Student: The starting design is an antibody Fv against a TusA family sulfurtransferase from an Anaerolineales bacterium.

Target: MTNTPKPDQTIDLTGLRCPNLVIAIIAALRPMRHPQILQVIANDLTAPSNVSAWARQSGHALLEMYEENGRFIFYLQRAQHVSAASPSFNQQEAL

Starting design: VH: EVQLQQSGPVLVKPGASVKISCKASGYFAKIGQFHWVRQSNGKSLEWIGRIYLTSGRTSYKHNFKDKASLTVDKSSSTAYMELHSLTSEDSAVYYCARIMFAYWGQGTTLTVSS VL: QAVVTQESALTTSPGETVTLTCRSSTGAVTTSHYANWVQEKPDHLFTGLIAGTTKRHPGVPARFSGSLIGDKAALTITGAQTEDEAIYFCALEYSSTRVFGGGTKLTVL

Co-folded model of the target and the binder:
Amino acid sequence: MTNTPKPDQTIDLTGLRCPNLVIAIIAALRPMRHPQILQVIANDLTAPSNVSAWARQSGHALLEMYEENGRFIFYLQRAQHVSAASPSFNQQEAL
Amino acid sequence: EVQLQQSGPVLVKPGASVKISCKASGYFAKIGQFHWVRQSNGKSLEWIGRIYLTSGRTSYKHNFKDKASLTVDKSSSTAYMELHSLTSEDSAVYYCARIMFAYWGQGTTLTVSS
Amino acid sequence: QAVVTQESALTTSPGETVTLTCRSSTGAVTTSHYANWVQEKPDHLFTGLIAGTTKRHPGVPARFSGSLIGDKAALTITGAQTEDEAIYFCALEYSSTRVFGGGTKLTVL
Repeated sequence: MTNTPKPDQTIDLTGLRCPNLVIAIIAALRPMRHPQILQVIANDLTAPSNVSAWARQSGHALLEMYEENGRFIFYLQRAQHVSAASPSFNQQEAL
Repeated sequence: EVQLQQSGPVLVKPGASVKISCKASGYFAKIGQFHWVRQSNGKSLEWIGRIYLTSGRTSYKHNFKDKASLTVDKSSSTAYMELHSLTSEDSAVYYCARIMFAYWGQGTTLTVSS
Repeated sequence: QAVVTQESALTTSPGETVTLTCRSSTGAVTTSHYANWVQEKPDHLFTGLIAGTTKRHPGVPARFSGSLIGDKAALTITGAQTEDEAIYFCALEYSSTRVFGGGTKLTVL
């Protein structure tokens, strides 16, 4: 039936736009370990496509995206190993 | 590319039920929610409800709570709306929409004729 | 049972600035109504323009902007173009539901 993930960490990135939005997500995931889940709150309207593409490229799993109160709420599961093919930002996760 | 492909037009008699589909493709196909909206009388839009693709959780406008039933198939990224106890007042074009109404399906025309 | 009200029709000319409004029967429109603006072009071609009162969807021309003006949500087209001739709907969020306005038919002559 319903399967809302319980997050291990939550960050509110309201007001951030890409690329700074994805940079902040990378930084938040860095201390986390598989199978931990990060909840991300954002209102950048490019976030669904940019976060989805980045998750696919990085190997992190995008489990859910909700729309509530003018915001997107993403649930990202930390990968066991992270691809180095992340967007061109100052930080990349490596394992 | 984001696309929403809806099922074809439907002609039914009063009292019938019908099931309309909306298949998502592209980056968002596996996540997010589907809104359902109808356009009656050539202009007015009514929000019917929404359903989350992954959890199946729903929310309905009060006046549609007994008229519409929303479901999803996660494996095919397809949302469904079943409409019950149809009357001529339910004749409209029905749309699915996603990502805060950014993307819309092509519409499904429902005609309920006596 | 909120009612959302829009101008039924407006006429403008290419290059002019036009503002469409969206009023709530419950009182002043605020950022908590998360206003959306949607464009309908001929043959039922719907596209989202604005979400969250002010934010443009990706690919929407910069001439479209959303705001609050007085008690209403507003869609402003700065430098209207002939392809902007369309019907424009606003939607306001009330708790967990949405209510659309009746739509504004914009004519660009």

How does it sit?

Tutor: All structures and outcomes here come from computation, not measurement. HC and LC mark the binder's heavy and light chains, numbered sequentially; unmarked residues are the target's.

The HC loops lie along a target strand. HC Gly32 pairs backbones with Met65, while HC Gln33, HC His35 and the backbones of HC Ile99 and HC Met100 hydrogen-bond to Glu67. HC Tyr27 and HC Phe28 rest on the helix around Ser49, and the LC covers Leu45, Asn69 and Gly70.

Student: What comes of isoleucine in place of HC Met100 and valine in place of LC Ala51?

Tutor: The calculation strongly disfavors them. In the parent, the best design so far, this CDR-H3 methionine lies against Glu67, Gly70, Arg71 and Phe72, and the framework alanine meets Leu45. Branched side chains may crowd these sites, but no reliable pose emerges to show it.

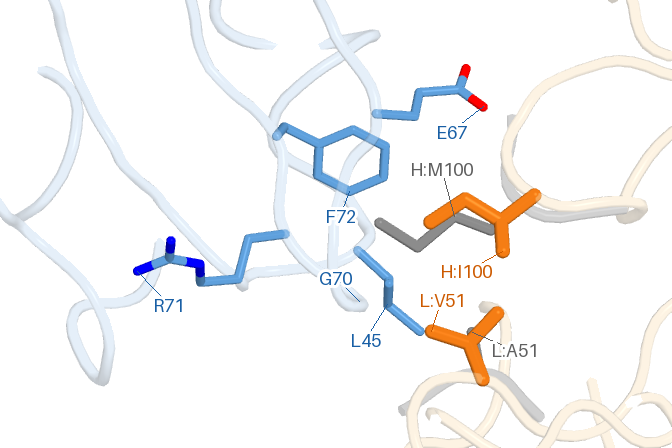
Isoleucine in place of HC Met100 and valine in place of LC Ala51, with old side chains gray, new ones orange, and target residues including Leu45 and Phe72 blue. Throughout, dashed lines are the polar contacts of just the one model drawn; the discussion ignores those that don't recur across predictions.

Student: And lysine in place of HC Arg57, with tyrosine in place of LC Arg56?

Tutor: Predicted stability hardly changes, so the parent stays. The CDR-H2 arginine only grazes Thr4 and Tyr66, and lysine finds no lasting contact. In CDR-L2, either residue merely brushes Leu45.

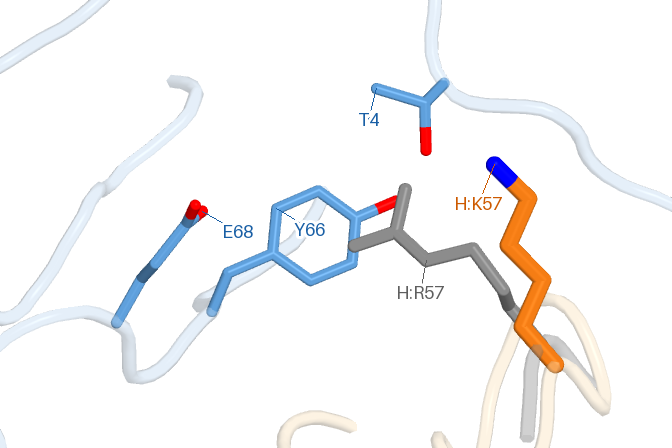
Lysine in place of HC Arg57, with Thr4, Tyr66 and Glu68.

Student: What about leucine in place of HC Gln33 and methionine in place of LC Tyr34?

Tutor: They are predicted to destabilize the complex and are dropped. Leucine in CDR-H1 still touches Glu67 but cannot supply glutamine's hydrogen bond, a plausible cost. Methionine in CDR-L1 keeps tyrosine's contacts with Asn69 and Gly70.

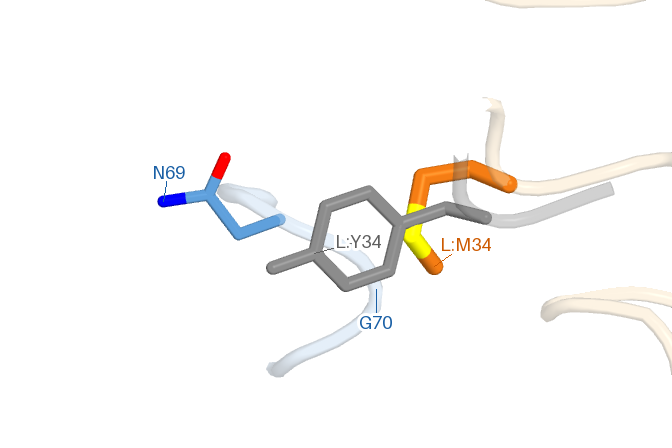
Methionine in place of LC Tyr34, with Asn69 and Gly70.

Student: How about valine in place of HC Tyr27 and aspartate in place of HC Gln33?

Tutor: This design is favored by the calculation and becomes the parent. In CDR-H1, valine gives up tyrosine's packing against Ser49, Ala53 and Arg56 and just skims Ser52. Aspartate packs against Tyr66 and Glu67 and hydrogen-bonds to the latter's backbone, which may outweigh having two negative charges close together. The HC Ser55 backbone also gains a bond to Asn3. Neither edit can be credited alone.

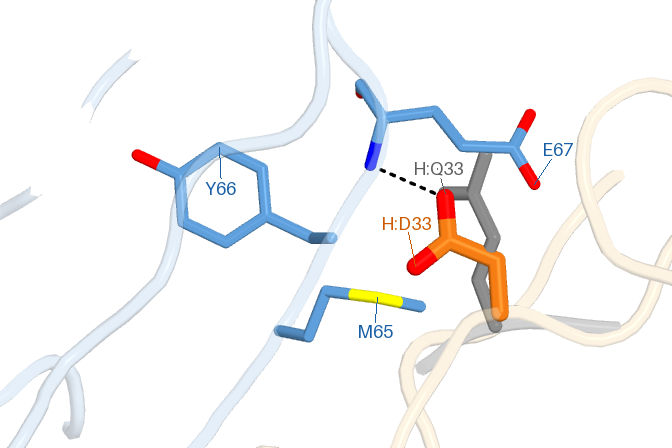
Aspartate in place of HC Gln33, with Met65, Tyr66 and Glu67.

Student: What does tyrosine do in place of both HC Asp33 and HC Thr54?

Tutor: It is predicted to destabilize the complex greatly, so neither edit stays. The rings touch Glu67 and Glu64 respectively, without the hydrogen bonds that aspartate and the CDR-H2 threonine make there. The backbone bonds from HC Gly32 to Met65 and HC Ser55 to Asn3 also vanish, suggesting that bulk pushes the loops away.

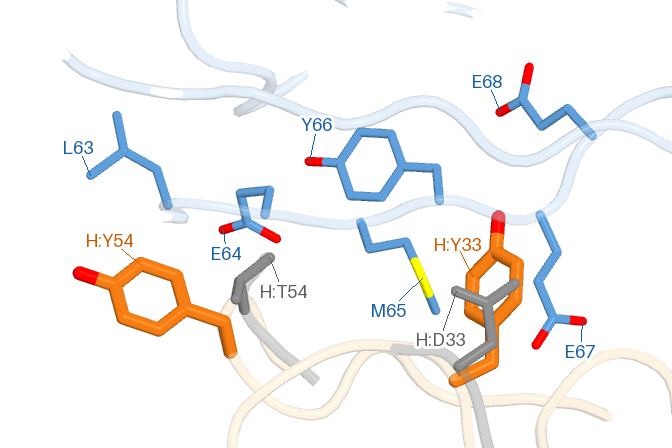
Tyrosines in place of HC Asp33 and HC Thr54, with Leu63 through Glu68.

Student: And leucine in place of HC Ile31, with phenylalanine in place of HC Met100?

Tutor: The calculation heavily disfavors the pair, and the parent stands. Leucine in CDR-H1 keeps Leu62 and Glu64 but loses Met65. Phenylalanine retains methionine's contacts and adds Leu45. A rigid ring may fit poorly, though the contacts hardly explain so large a penalty.

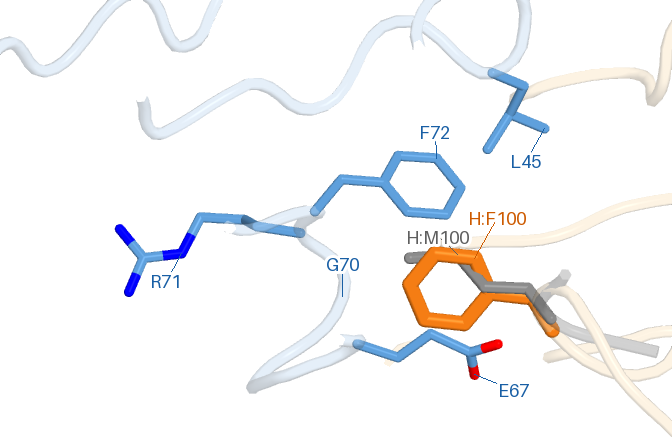
Phenylalanine in place of HC Met100, with Leu45, Glu67 and Phe72.

Student: What about aspartate in place of HC Phe28 and alanine in place of HC Tyr52?

Tutor: These are predicted to stabilize the complex, and both carry forward. Aspartate in CDR-H1 keeps Pro48 but loses Ser49; alanine in CDR-H2 leaves Tyr66 and scarcely reaches Glu64. Meanwhile HC Val27 settles against Ser49 and Ala53, and HC Ser55 hydrogen-bonds to Glu64. Shedding the rings perhaps lets their neighbors sit closer.

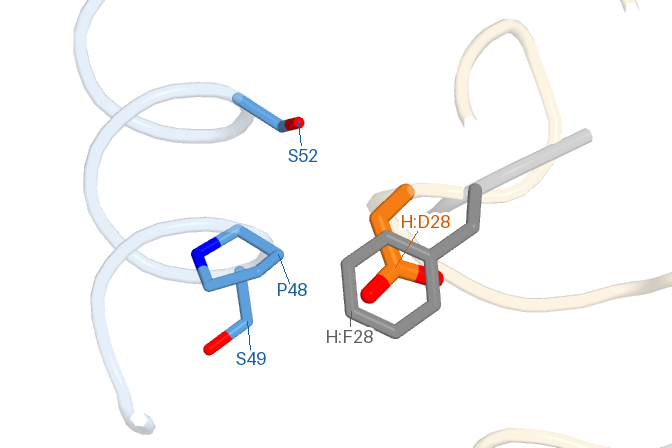
Aspartate in place of HC Phe28, with Pro48, Ser49 and Ser52.

Student: How about serine in place of LC Lys55 and aspartate in place of LC Glu93?

Tutor: The calculation is indifferent, leaving the parent unchanged. Serine in CDR-L2 removes a positive charge near Arg17 and keeps Leu45 but loses Asn43, possibly an even trade. In CDR-L3, the shorter aspartate loses glutamate's faint contact with Asn69 and Gly70.

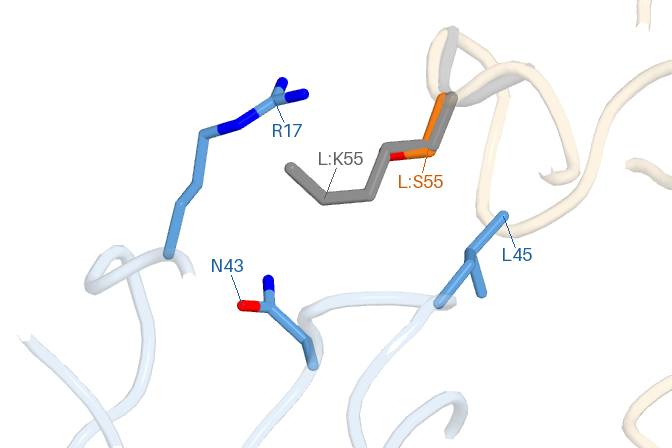
Serine in place of LC Lys55, with Arg17, Asn43 and Leu45.

Student: What follows from phenylalanine in place of HC Ser55 and lysine in place of HC Ile99?

Tutor: The design is disfavored by the calculation and set aside. Phenylalanine packs against Asn3, Pro5 and Glu64, bonding to Glu64 through its backbone, and HC Asp28 gains a bond to Ser49. Lysine in CDR-H3 keeps the backbone bond to Glu67 but loses isoleucine's hydrophobic contact with Pro48 and Phe72, which may matter more.

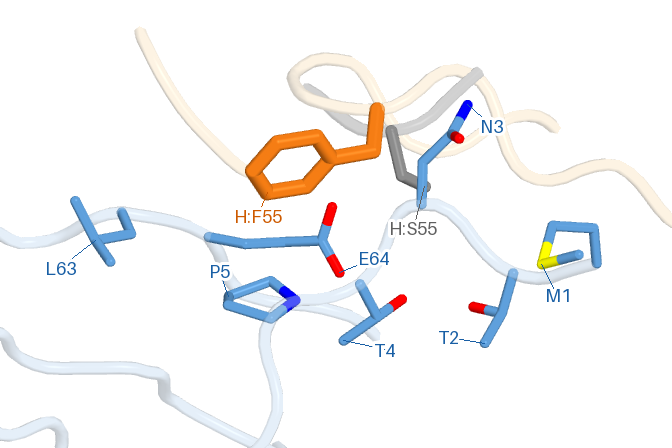
Phenylalanine in place of HC Ser55, with Asn3, Pro5 and Glu64.

Student: And tyrosine in place of HC Val27, with leucine in place of HC Met100?

Tutor: A large destabilization is predicted, so the parent remains. Valine by now spans Ser49, Ser52 and Ala53, with a backbone bond to Arg56; tyrosine keeps only Ser49. Leucine, shorter than methionine, misses Arg71. HC Asp28 also leaves Pro48, and LC Tyr34 loses a bond to the Asn69 backbone, hinting at a wider shift.

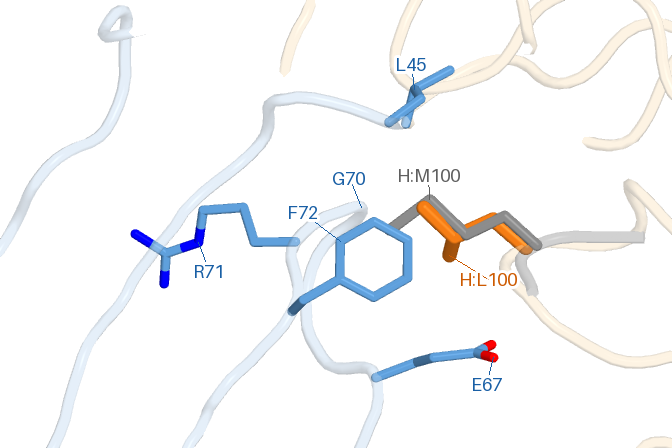
Leucine in place of HC Met100, with Glu67, Arg71 and Phe72.

Student: What about valine in place of HC Thr54 and glutamine in place of LC Glu93?

Tutor: The calculation favors this design, making it the parent. Valine packs against Glu64 as the similarly shaped threonine does. Glutamine turns a glancing contact into a hydrogen bond with Asn69, although LC Tyr34 loses its bond to that residue's backbone. An amide, able to donate and accept, may suit this loop, but the edits' effects are not separated.

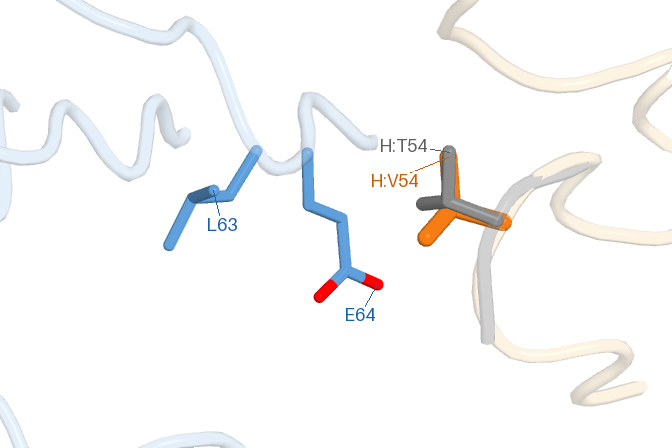
Valine in place of HC Thr54, with Leu63 and Glu64.

Student: How about tyrosine in place of HC Val27 and alanine in place of HC Asp33?

Tutor: They are predicted to destabilize the complex and are not kept. Tyrosine trades Ser52 and Ala53 for Pro48. Alanine loses aspartate's packing and its bond to the Glu67 backbone. HC Arg50 picks up such a bond and HC Ala52 meets Tyr66, apparently without making up the loss.

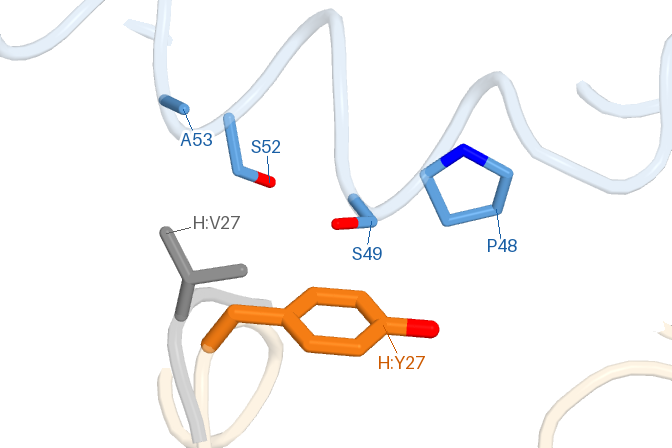
Tyrosine in place of HC Val27, with Pro48, Ser49, Ser52 and Ala53.

Student: And arginine in place of HC Ser55, with leucine in place of LC Lys55?

Tutor: The prediction is level with the parent, which stays. Where serine now only brushes Glu64, arginine forms a salt bridge and also touches Thr4 and Pro5. Leucine keeps Asn43 and Leu45 while removing the charge near Arg17. These contacts leave the lack of gain unexplained.

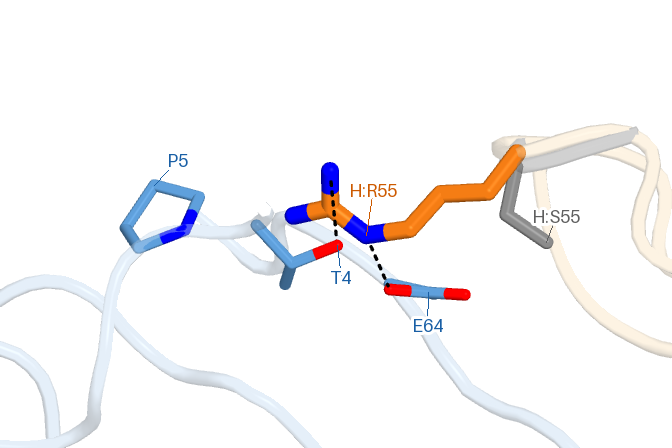
Arginine in place of HC Ser55, with Thr4, Pro5 and Glu64.

Student: What comes of glutamate in place of LC Tyr34 and tyrosine in place of LC Gln93?

Tutor: The calculation disfavors the pair, so it is dropped. Glutamate still lies against Asn69 and Gly70, and the new tyrosine still hydrogen-bonds to Asn69, so the contacts offer no clear cause.

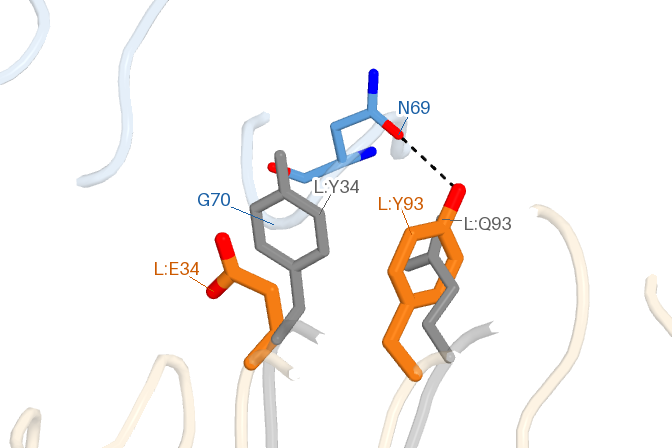
Glutamate in place of LC Tyr34 and tyrosine in place of LC Gln93, with Asn69 and Gly70.

Student: What about histidine in place of LC Tyr34 and asparagine in place of LC Lys55?

Tutor: Computed stability is about the same, and the parent is retained. Histidine preserves the ring's packing and adds a bond to the Asn69 backbone. Asparagine removes the charge near Arg17 and holds Leu45 but lets go of Asn43.

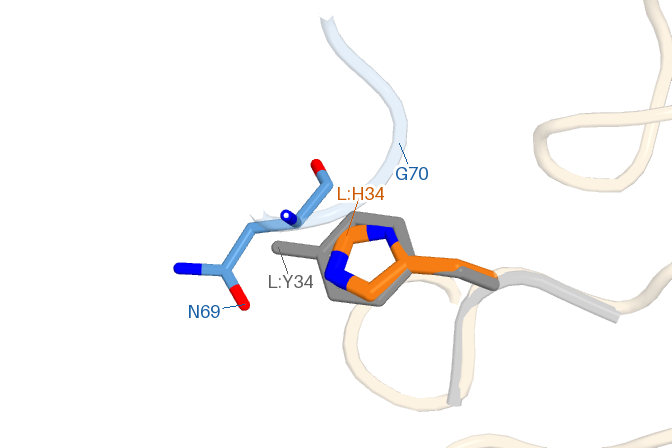
Histidine in place of LC Tyr34, with Asn69 and Gly70.

Student: And proline in place of HC Asp33, with arginine in place of LC Tyr34?

Tutor: This design is sharply disfavored by the calculation and discarded. Its pose is too uncertain to compare with the parent's contacts at Tyr66, Glu67, Asn69 and Gly70. Proline might distort the backbone beside HC Gly32, or arginine might fit the target loop badly.

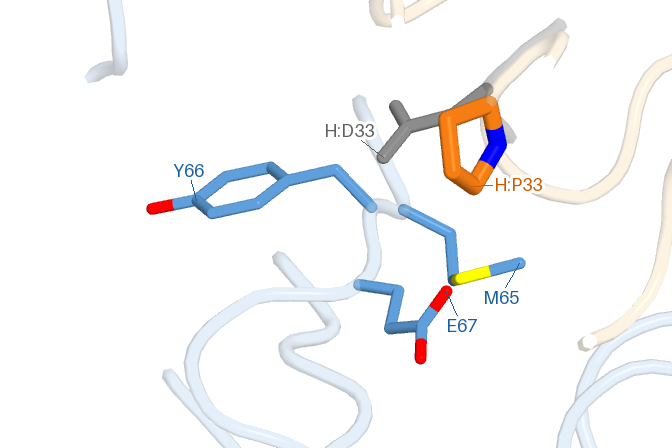
Proline in place of HC Asp33, with Met65, Tyr66 and Glu67.

Student: How about alanine in place of HC Asp33 and asparagine in place of LC Lys55?

Tutor: Destabilization is predicted, and the parent holds. Alanine again loses the bond and most contact with Glu67, while HC Arg50 bonds to that backbone and HC Ala52 and HC Ser55 reach Tyr66. Asparagine again keeps only Leu45. Since it also appears in a neutral design, alanine is the likelier cause.

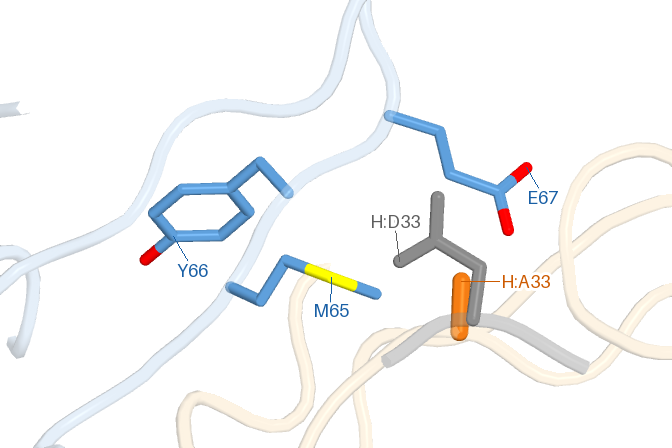
Alanine in place of HC Asp33, with Met65, Tyr66 and Glu67.

Student: What about asparagine in place of HC Asp33 and leucine in place of HC Ile99?

Tutor: They are predicted to destabilize the complex severely, and neither carries forward. Asparagine keeps aspartate's packing and hydrogen bond without its charge. Leucine retains Pro48 and the backbone bond to Glu67 but loses Phe72, as lysine does. That points to isoleucine's shape, though asparagine may contribute.

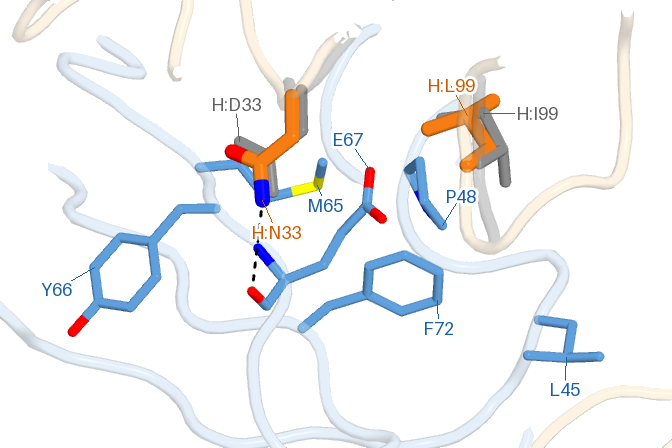
Leucine in place of HC Ile99 and asparagine in place of HC Asp33, with Pro48, Glu67 and Phe72.

Student: Which design is best overall?

Tutor: The one carrying HC Val27, HC Asp28, HC Asp33, HC Ala52, HC Val54 and LC Gln93. The calculation strongly favors it over the start and models its interface confidently.

Final design: VH: EVQLQQSGPVLVKPGASVKISCKASGVDAKIGDFHWVRQSNGKSLEWIGRIALVSGRTSYKHNFKDKASLTVDKSSSTAYMELHSLTSEDSAVYYCARIMFAYWGQGTTLTVSS VL: QAVVTQESALTTSPGETVTLTCRSSTGAVTTSHYANWVQEKPDHLFTGLIAGTTKRHPGVPARFSGSLIGDKAALTITGAQTEDEAIYFCALQYSSTRVFGGGTKLTVL

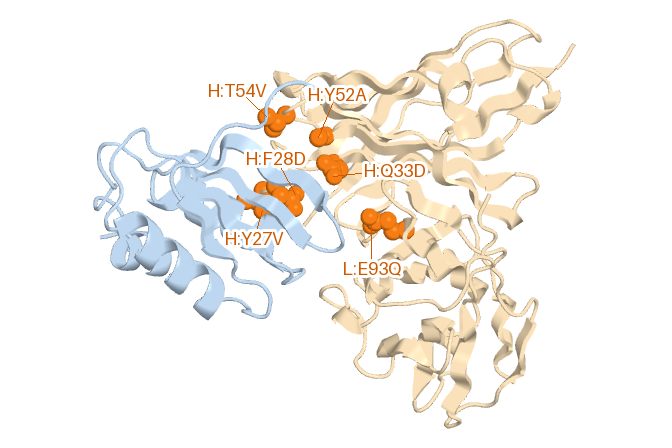
The final complex, with the target pale blue, the binder pale orange and side chains that differ from the start as orange spheres.

Student: So what does this target want from a binder?

Tutor: The predictions favor hydrogen bonds along its strand: HC Gly32 to Met65, and HC Asp33, HC His35 and the CDR-H3 backbone to Glu67. Beside these, they favor branched, hydrophobic HC Ile99 against Pro48 and Phe72, and long, flexible HC Met100 across Gly70 to Phe72. They lean toward compact residues at HC 27, 28, 52 and 54, a ring at LC 34 and an amide at LC 93 facing Asn69. HC 57, LC 55 and LC 56 appear tolerant.

Because the edits come in pairs, single-position preferences remain inferences. Still, the predictions argue against replacing HC Ile99 or HC Met100, restoring tyrosine at HC 27, or exchanging HC Asp33 for alanine, proline or a bulky ring.